# Substitutions in a nitroreductase minibinder

The target was a nitroreductase from Actinomycetota.

Target sequence: MDVREINKRVIAQYRAGAEIEGMRRDRLLLLTTTGRRSGAPHTTPMMFHRDGDRVLVIASNQGAPRHPEWYLNLSADPAVTVELGDETYSATAQPLRDEDYDRVWADITRRYPFFADHEKQAGRTIPVVALRRMP

Starting binder: SRNERIAKEKRKEFEKEAAEAKANGLSKEMTKVMEEYLEQVYLSGNETLGAMMAQIFKDVKASLQ

Co-folded model of the target and the binder:
């Protein structure tokens, strides 16, 4: 099983407007970050959460103890590209902090209780990242 | 690594569900369970596990046609 080739297929399906195995396309976005070591673009399909007008992505990594690579990449360079539906735009990735984080995390875990399980399993604060569209 | 071990363990759980679906047919209930696993993994941002589970679900569907 070649994860890179599978992800290339999922990305191609998304860009073509095609359905993606068991997933509603309108629940997905593509996030392109800059590889913190390579400098090369790294595109990751993921589902997102809305909070008002904000688009949020959650780096729980299914409860794994280390952050996912895309989060480490955007922590080094917050300039990212978002493909959402048929739209492609530049964004600044901004991890939520303080009271904003606390409110959003409470809402997220209420709607999706498994995120609280991920937090316990991972033994770390789970980042929530706003993808703020650049003018 | 720890992340790789956790992904392997969760993959095994999903593969067990997939094997049952192949043996017994893919019911509406099993389809929903597998889709919920995919949703959870993709909401979590785990790219590796997401790819693995998407492929497993695709293979289950192909095996039943």
């Amino acid at each position: 099983m070649d994860v890179r080739e599978i992800n290339k297929r999922v990305i191609a399906q998304y860009r073509a407007g095609a359905e993606i195995e068991g997933m509603r396309r309108d629940r997905l976005l593509l996030l392109t970050t800059t590889g913190r070591r390579s400098g090369a673009p790294h595109t990751t399909p993921m589902m997102f959460h809305r909070d008002g007008d904000r688009v949020l992505v959650i780096a729980s990594n299914q409860g794994a103890p280390r952050h996912p690579e895309w989060y480490l990449n955007l922590s080094a360079d917050p300039a990212v590209t978002v493909e959402l539906g048929d739209e492609t735009y530049s964004a600044t990735a901004q991890p939520l902090r303080d009271e904003d984080y606390d409110r959003v995390w409470a809402d997220i875990t209420r709607r999706y209780p498994f995120f609280a399980d991920h937090e316990k399993q991972a033994g770390r604060t789970i980042p929530v990242v706003a993808l703020r569209r650049m003018p | 690594s720890r992340n790789e071990r956790i992904a392997k363990e969760k993959r095994k759980e999903f593969e067990k569900e997939a094997a049952e679906a192949k043996a017994n047919g893919l019911s509406k209930e099993m389809t929903k369970v597998m889709e919920e696993y995919l949703e959870q993994v993709y909401l979590s941002g785990n790219e590796t596990l997401g790819a693995m589970m998407a492929q497993i679900f695709k293979d289950v569907k192909a095996s039943l046609q």

All structures and effects on binding described here were computed, not measured.

## Serine 63 to threonine

The binder's Ser63, in helix 3, had no consistent target contact. Threonine was predicted to impair binding and was dropped. It made no consistent contact either, and although binder Lys58 lost its packing against target Arg9, the cause remained unclear.

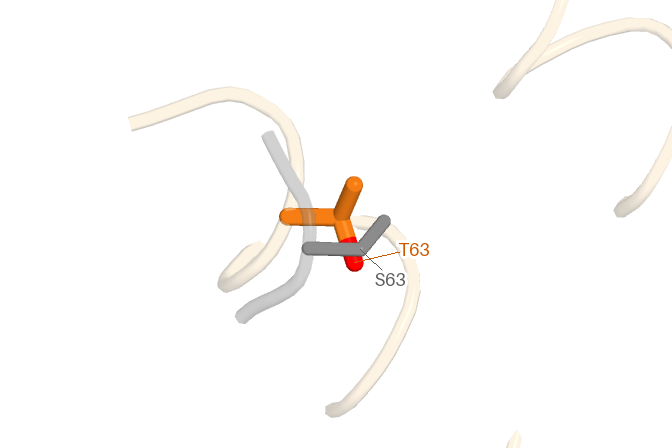
Serine 63 to threonine, with the old side chain gray and the new orange; target residues, blue elsewhere, are too distant to appear. Here and below, any dashes link polar atoms that lie close in one sampled model; the description keeps to bonds found in a majority of the models.

## Lysine 10 to glutamine

In helix 1, Lys10 rested against target Gln62. Predicted affinity was about the same with glutamine, and lysine stayed. Glutamine kept the contact, suggesting that it did not require a positive charge.

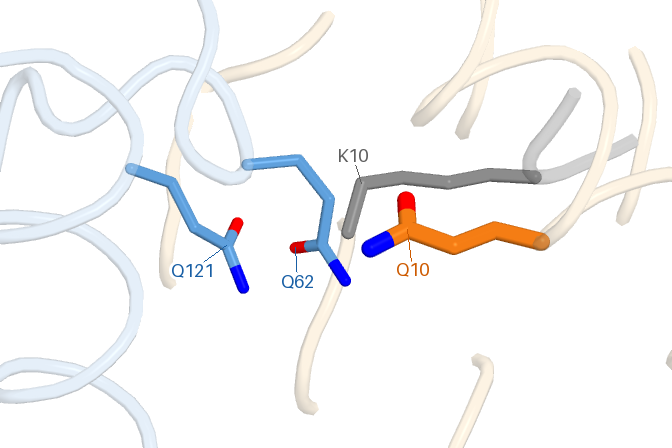
Lysine 10 to glutamine, with target Gln62 and Gln121.

## Methionine 52 to tyrosine

Met52, in helix 3, lay against target Met1 and Val3. The calculation was indifferent to tyrosine, which was not adopted. The ring touched the same partners, while binder Thr48 and Ile56 lost their contacts there, so extra bulk apparently offered no net gain.

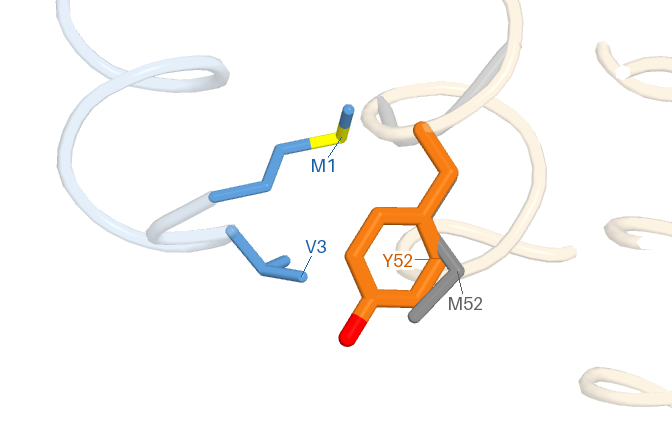
Methionine 52 to tyrosine, beside target Met1 and Val3.

## Glutamate 17 to leucine

Glu17, in helix 1, made no lasting target contact. Leucine was predicted to improve binding and was carried forward. It also stayed outside the interface, though binder Val41 now touched target Gln62, and binder Leu43 reached target Phe48. Leucine may have steadied the binder's helices, but no direct contact explained the gain.

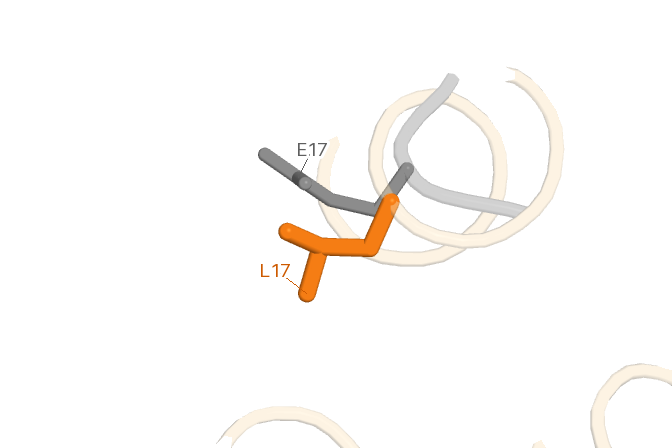
Glutamate 17 to leucine, with no target residue near enough to show.

## Tyrosine 42 to alanine and serine 63 to threonine

Tyr42, in helix 2, nestled against target Met23, Pro45 and Met47, with a backbone hydrogen bond to Met47; binder Ser63 had no regular partner. By the model, this variant was far less likely to bind than the best design so far, and it was discarded.

No reliable binding pose emerged. Removing the aromatic ring probably emptied a hydrophobic patch, but threonine 63 had been disfavored alone and may have contributed.

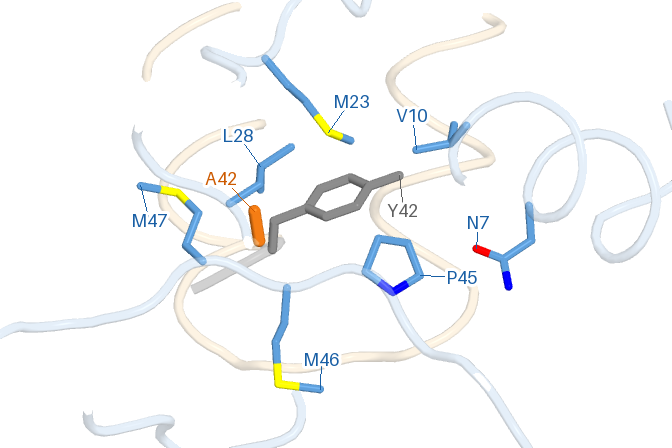
Tyrosine 42 to alanine, among target residues including Met23, Leu28, Pro45 and Met47.

## Arginine 11 to aspartate and leucine 49 to isoleucine

Arg11, in helix 1, grazed target Met1, while Leu49, in helix 3, leaned on target Gln62. Predicted affinity was much lower, and neither substitution was kept.

Ile49 retained its partner, Asp11 had none, and binder Arg2 and Asn3 lost contact with target Pro65 and Arg66. Charge reversal may have shifted helix 1, or isoleucine's branching may have strained helix 3; the effects could not be separated.

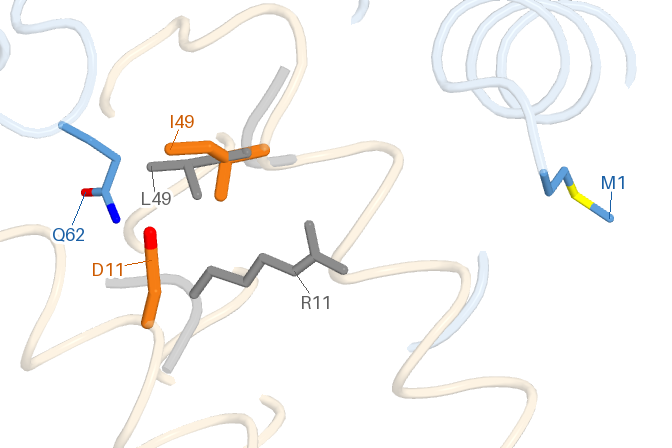
Arginine 11 to aspartate and leucine 49 to isoleucine, with target Met1 and Gln62.

## Lysine 61 to serine

Lys61, in helix 3, formed a salt bridge with target Glu21. The serine variant was inferior by the score and was set aside. Short and uncharged, serine made no consistent target contact, so the lost ion pair was the likely cost.

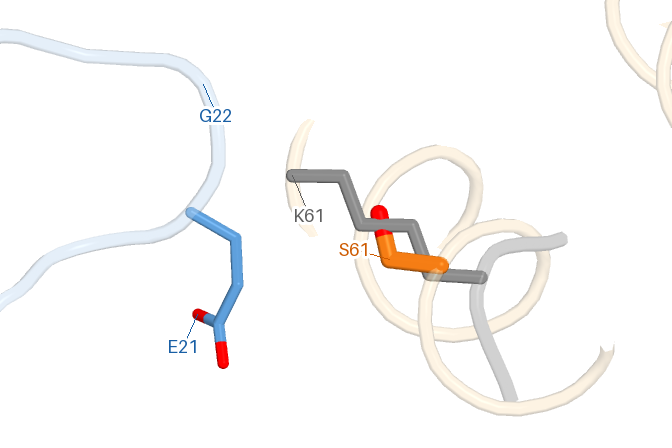
Lysine 61 to serine, near target Glu21 and Gly22.

## Serine 44 to arginine

At the end of helix 2, Ser44 made backbone hydrogen bonds with target Ser60 and Asn61 and also bonded to target Gln62. The calculation strongly disfavored arginine, so serine remained. The binder could not be placed confidently, probably because a long side chain did not fit this close polar network.

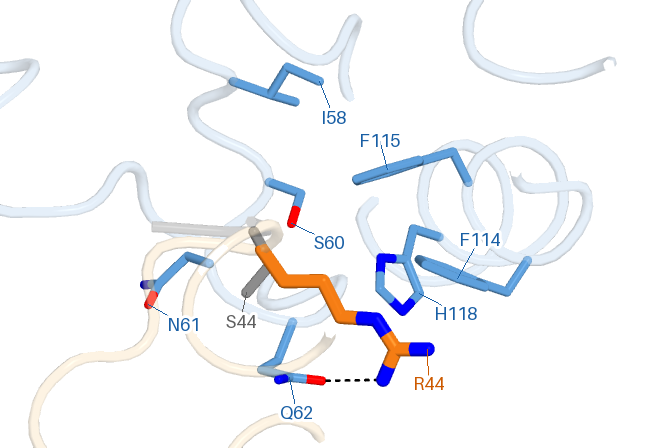
Serine 44 to arginine, with target residues including Ser60, Asn61 and Gln62.

## Serine 44 to methionine and methionine 52 to tyrosine

Binder Ser44 was hydrogen-bonded to the target's Ser60–Gln62 loop, and binder Met52 touched target Met1 and Val3. Together the substitutions were predicted to impair binding severely and were rejected.

No convincing complex was found. Since tyrosine 52 had been neutral in the starting design, methionine 44 was the likelier cause, consistent with a site too cramped for long side chains, charged or not.

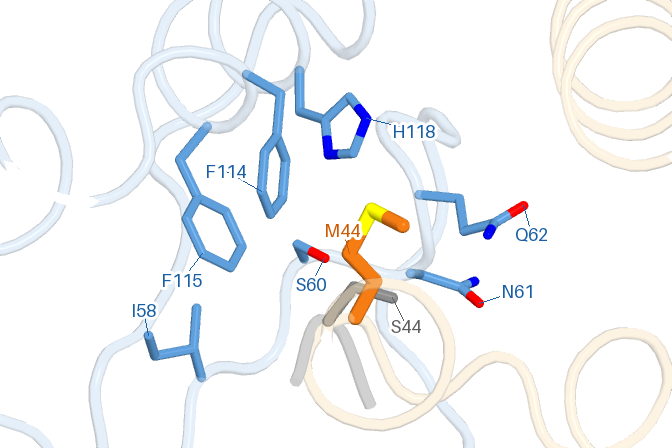
Serine 44 to methionine, with target residues including Ser60, Gln62 and Phe115.

## Glutamine 40 to valine and leucine 49 to glutamine

Gln40, in helix 2, touched target Phe114 and hydrogen-bonded through its backbone to target Gln62, which binder Leu49 also contacted. The variant was far inferior by the score and went no further.

Val40 still met target Phe114 and Gln49 met target Gln62, but binder Leu43 lost target Phe48 and Ile58, and binder Ser44 lost its bond to the Gln62 backbone. Valine, a poor helix former, may have distorted this segment, though neither substitution was tested alone.

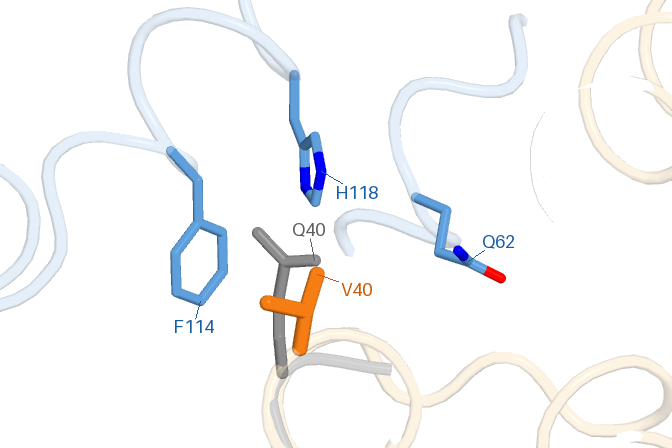
Glutamine 40 to valine, with target Gln62, Phe114 and His118.

## Valine 41 to threonine and leucine 49 to asparagine

Binder Val41 and Leu49 both sat against target Gln62. Predicted affinity hardly changed, and the best design so far stood. Both new residues hydrogen-bonded to Gln62, while binder Gln40 and Asn46 lost bonds to the same target loop, suggesting an even trade.

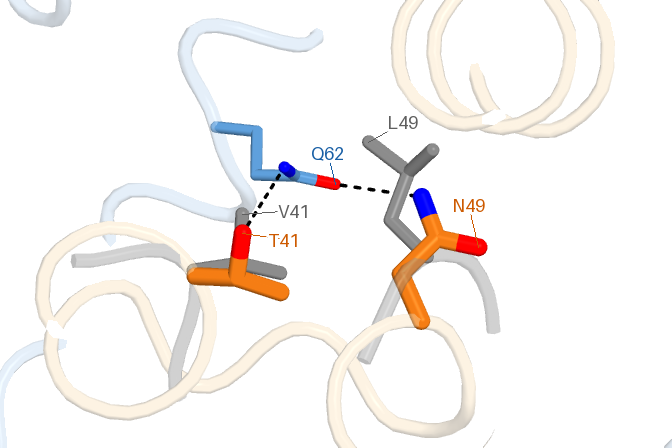
Valine 41 to threonine and leucine 49 to asparagine, around target Gln62.

## Alanine 51 to valine

Ala51, in helix 3, fitted against target Val3 and Ile6. Valine made binding less likely, by the model, and was not retained. It touched target Ile6, Asn7 and Val10, while binder Leu43 and Asn46 lost contacts. The added bulk plausibly nudged the binder out of position.

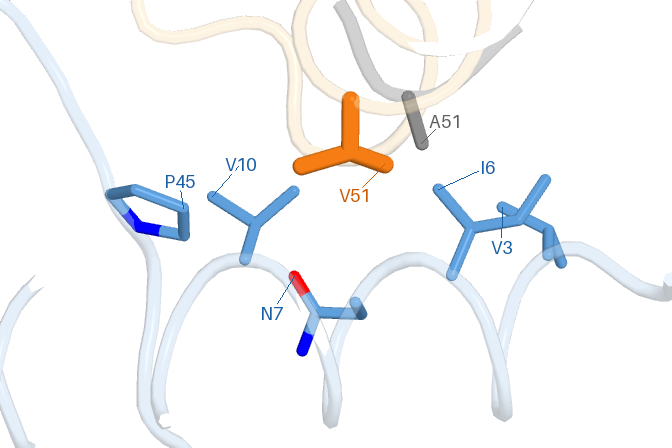
Alanine 51 to valine, facing target Val3, Ile6, Asn7, Val10 and Pro45.

## Alanine 23 to lysine and threonine 48 to glutamate

Ala23, in helix 1, had no regular target partner, and Thr48, early in helix 3, only brushed target Val3. The calculation favored the pair, and both joined Leu17 in the best design so far.

Glu48 packed against target Val3, binder Glu47 gained packing with target His42, and Lys23 stayed clear of the interface. Glutamate's longer reach and its suitability near a helix's start may have helped, but an indirect contribution from lysine was also possible.

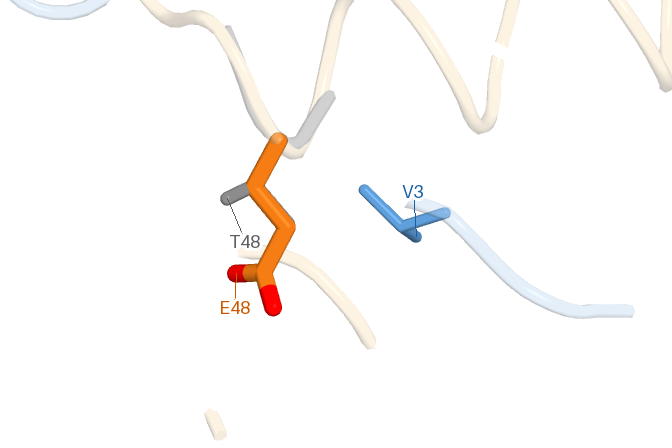
Threonine 48 to glutamate, beside target Val3.

## Glutamate 47 to aspartate

Glu47, opening helix 3, hydrogen-bonded to target His42 and lay against it and Thr44. Predicted affinity was much lower with aspartate, so glutamate stayed. Asp47 bonded to target Asn7 instead and touched target Thr44 and Pro45. With the charge unchanged, the shorter side chain's failure to reach His42 was the likely problem.

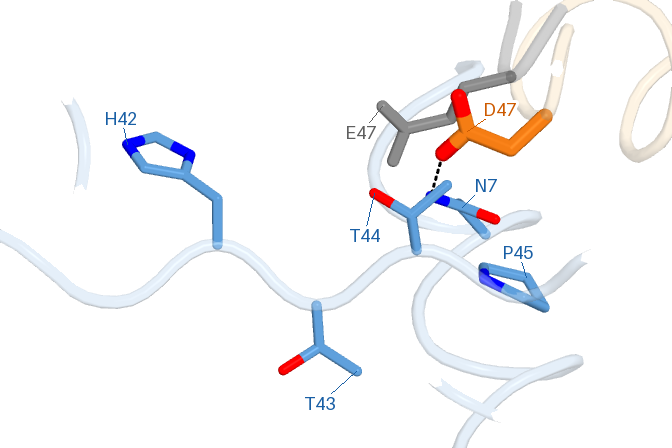
Glutamate 47 to aspartate, with target Asn7 and His42 through Pro45.

## Leucine 38 to isoleucine

Leu38, in helix 2, covered target Gly22 and Met23. Isoleucine was predicted to impair binding greatly and was abandoned. The variant had no trustworthy pose. Because the two residues match in size, branching next to the backbone probably spoiled the fit or the helix.

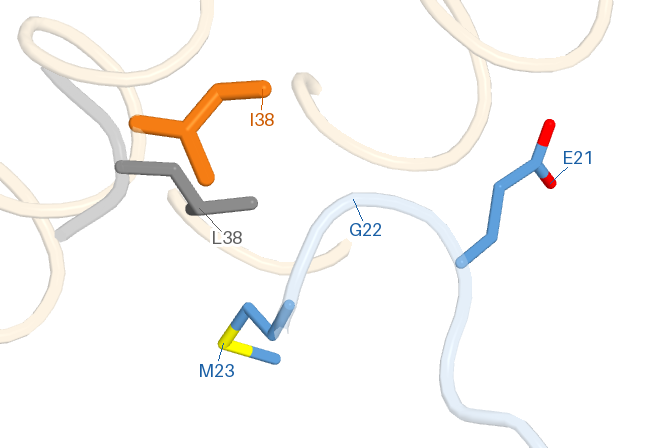
Leucine 38 to isoleucine, overlaid on the earlier design's pose beside target Glu21, Gly22 and Met23.

## Alanine 51 to aspartate and lysine 58 to arginine

Binder Ala51 touched target Val3 and Ile6, while binder Lys58 sat near the similarly charged target Arg9. The pair was heavily disfavored by the calculation and was dropped.

The binder's placement became uncertain. Aspartate probably forced a charge against hydrophobic residues, and arginine would have preserved any repulsion, but their shares were unresolved.

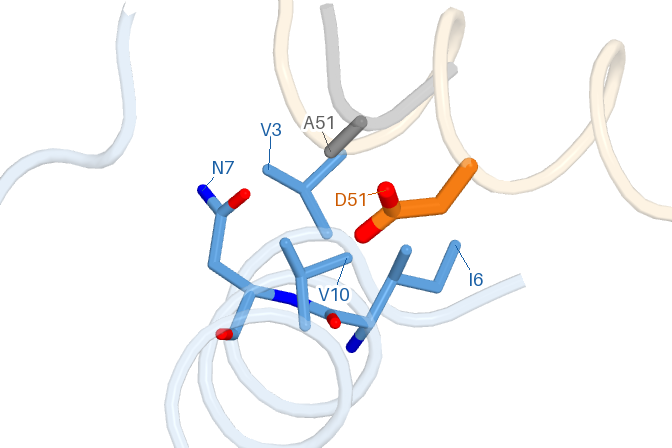
Alanine 51 to aspartate, overlaid on the earlier design's pose beside target Val3, Ile6, Asn7 and Val10.

## Arginine 2 to threonine and glutamine 40 to leucine

Arg2, in helix 1, hydrogen-bonded to the target backbone at Gln62 and Gly63. Binder Gln40 bonded to target Gln62 and touched target Phe114 and His118. The variant was inferior by the score and was not kept.

Thr2 rested on target Pro65, and Leu40 on target Tyr112 and Phe114. Both positions had lost their hydrogen bonds to the Gln62 loop, and either loss could have outweighed the new packing.

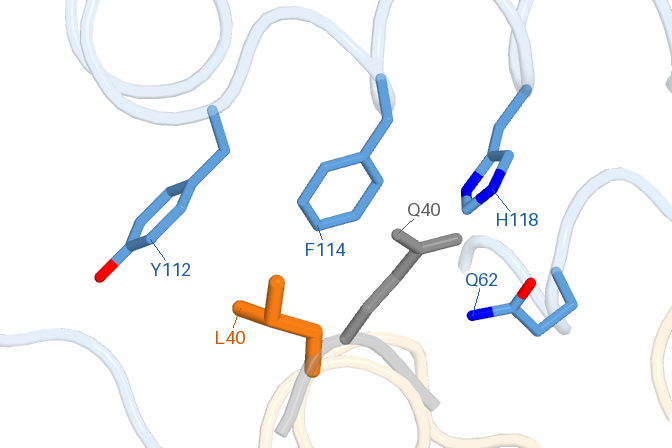
Glutamine 40 to leucine, with target Gln62, Tyr112, Phe114 and His118.

## The resulting design

The best design overall combined glutamate 17 to leucine, alanine 23 to lysine and threonine 48 to glutamate. Its predicted affinity was far higher than that of the starting design, and its interface was modelled with confidence.

Final sequence: SRNERIAKEKRKEFEKLAAEAKKNGLSKEMTKVMEEYLEQVYLSGNEELGAMMAQIFKDVKASLQ

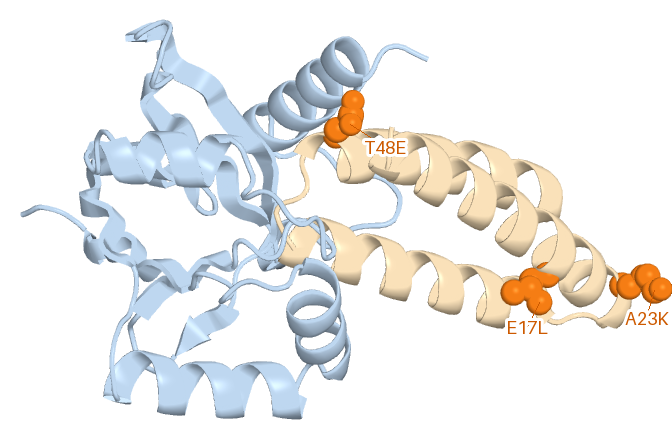
The final complex, with the target pale blue, the binder pale orange and the substituted side chains as orange spheres.

## What the predictions favored

The modelled interface centered on binder helix 2 and the turn into helix 3. The predictions favored leucine at 38 against target Gly22 and Met23, a small serine at 44 against the target's Ser60–Gln62 loop, and a glutamate at 47 long enough to reach target His42. They also preferred alanine at 51 beside target Val3 and Ile6, and lysine at 61, although its salt bridge was absent from the final model.

Paired substitutions gave less direct support to aromatic Tyr42, hydrogen-bonding Arg2 and Gln40, and Glu48 with Lys23. Binder Leu43 occupied a hydrophobic patch formed by target Met47, Phe48, Tyr112 and Phe115, but was never varied. Binder Leu17 was favored without touching the target.

The calculations argued against long side chains at 44, a shorter acid at 47, branching near the backbone at 38, and added bulk or, probably, charge at 51. Even conservative substitutions at this interface could carry a large predicted cost.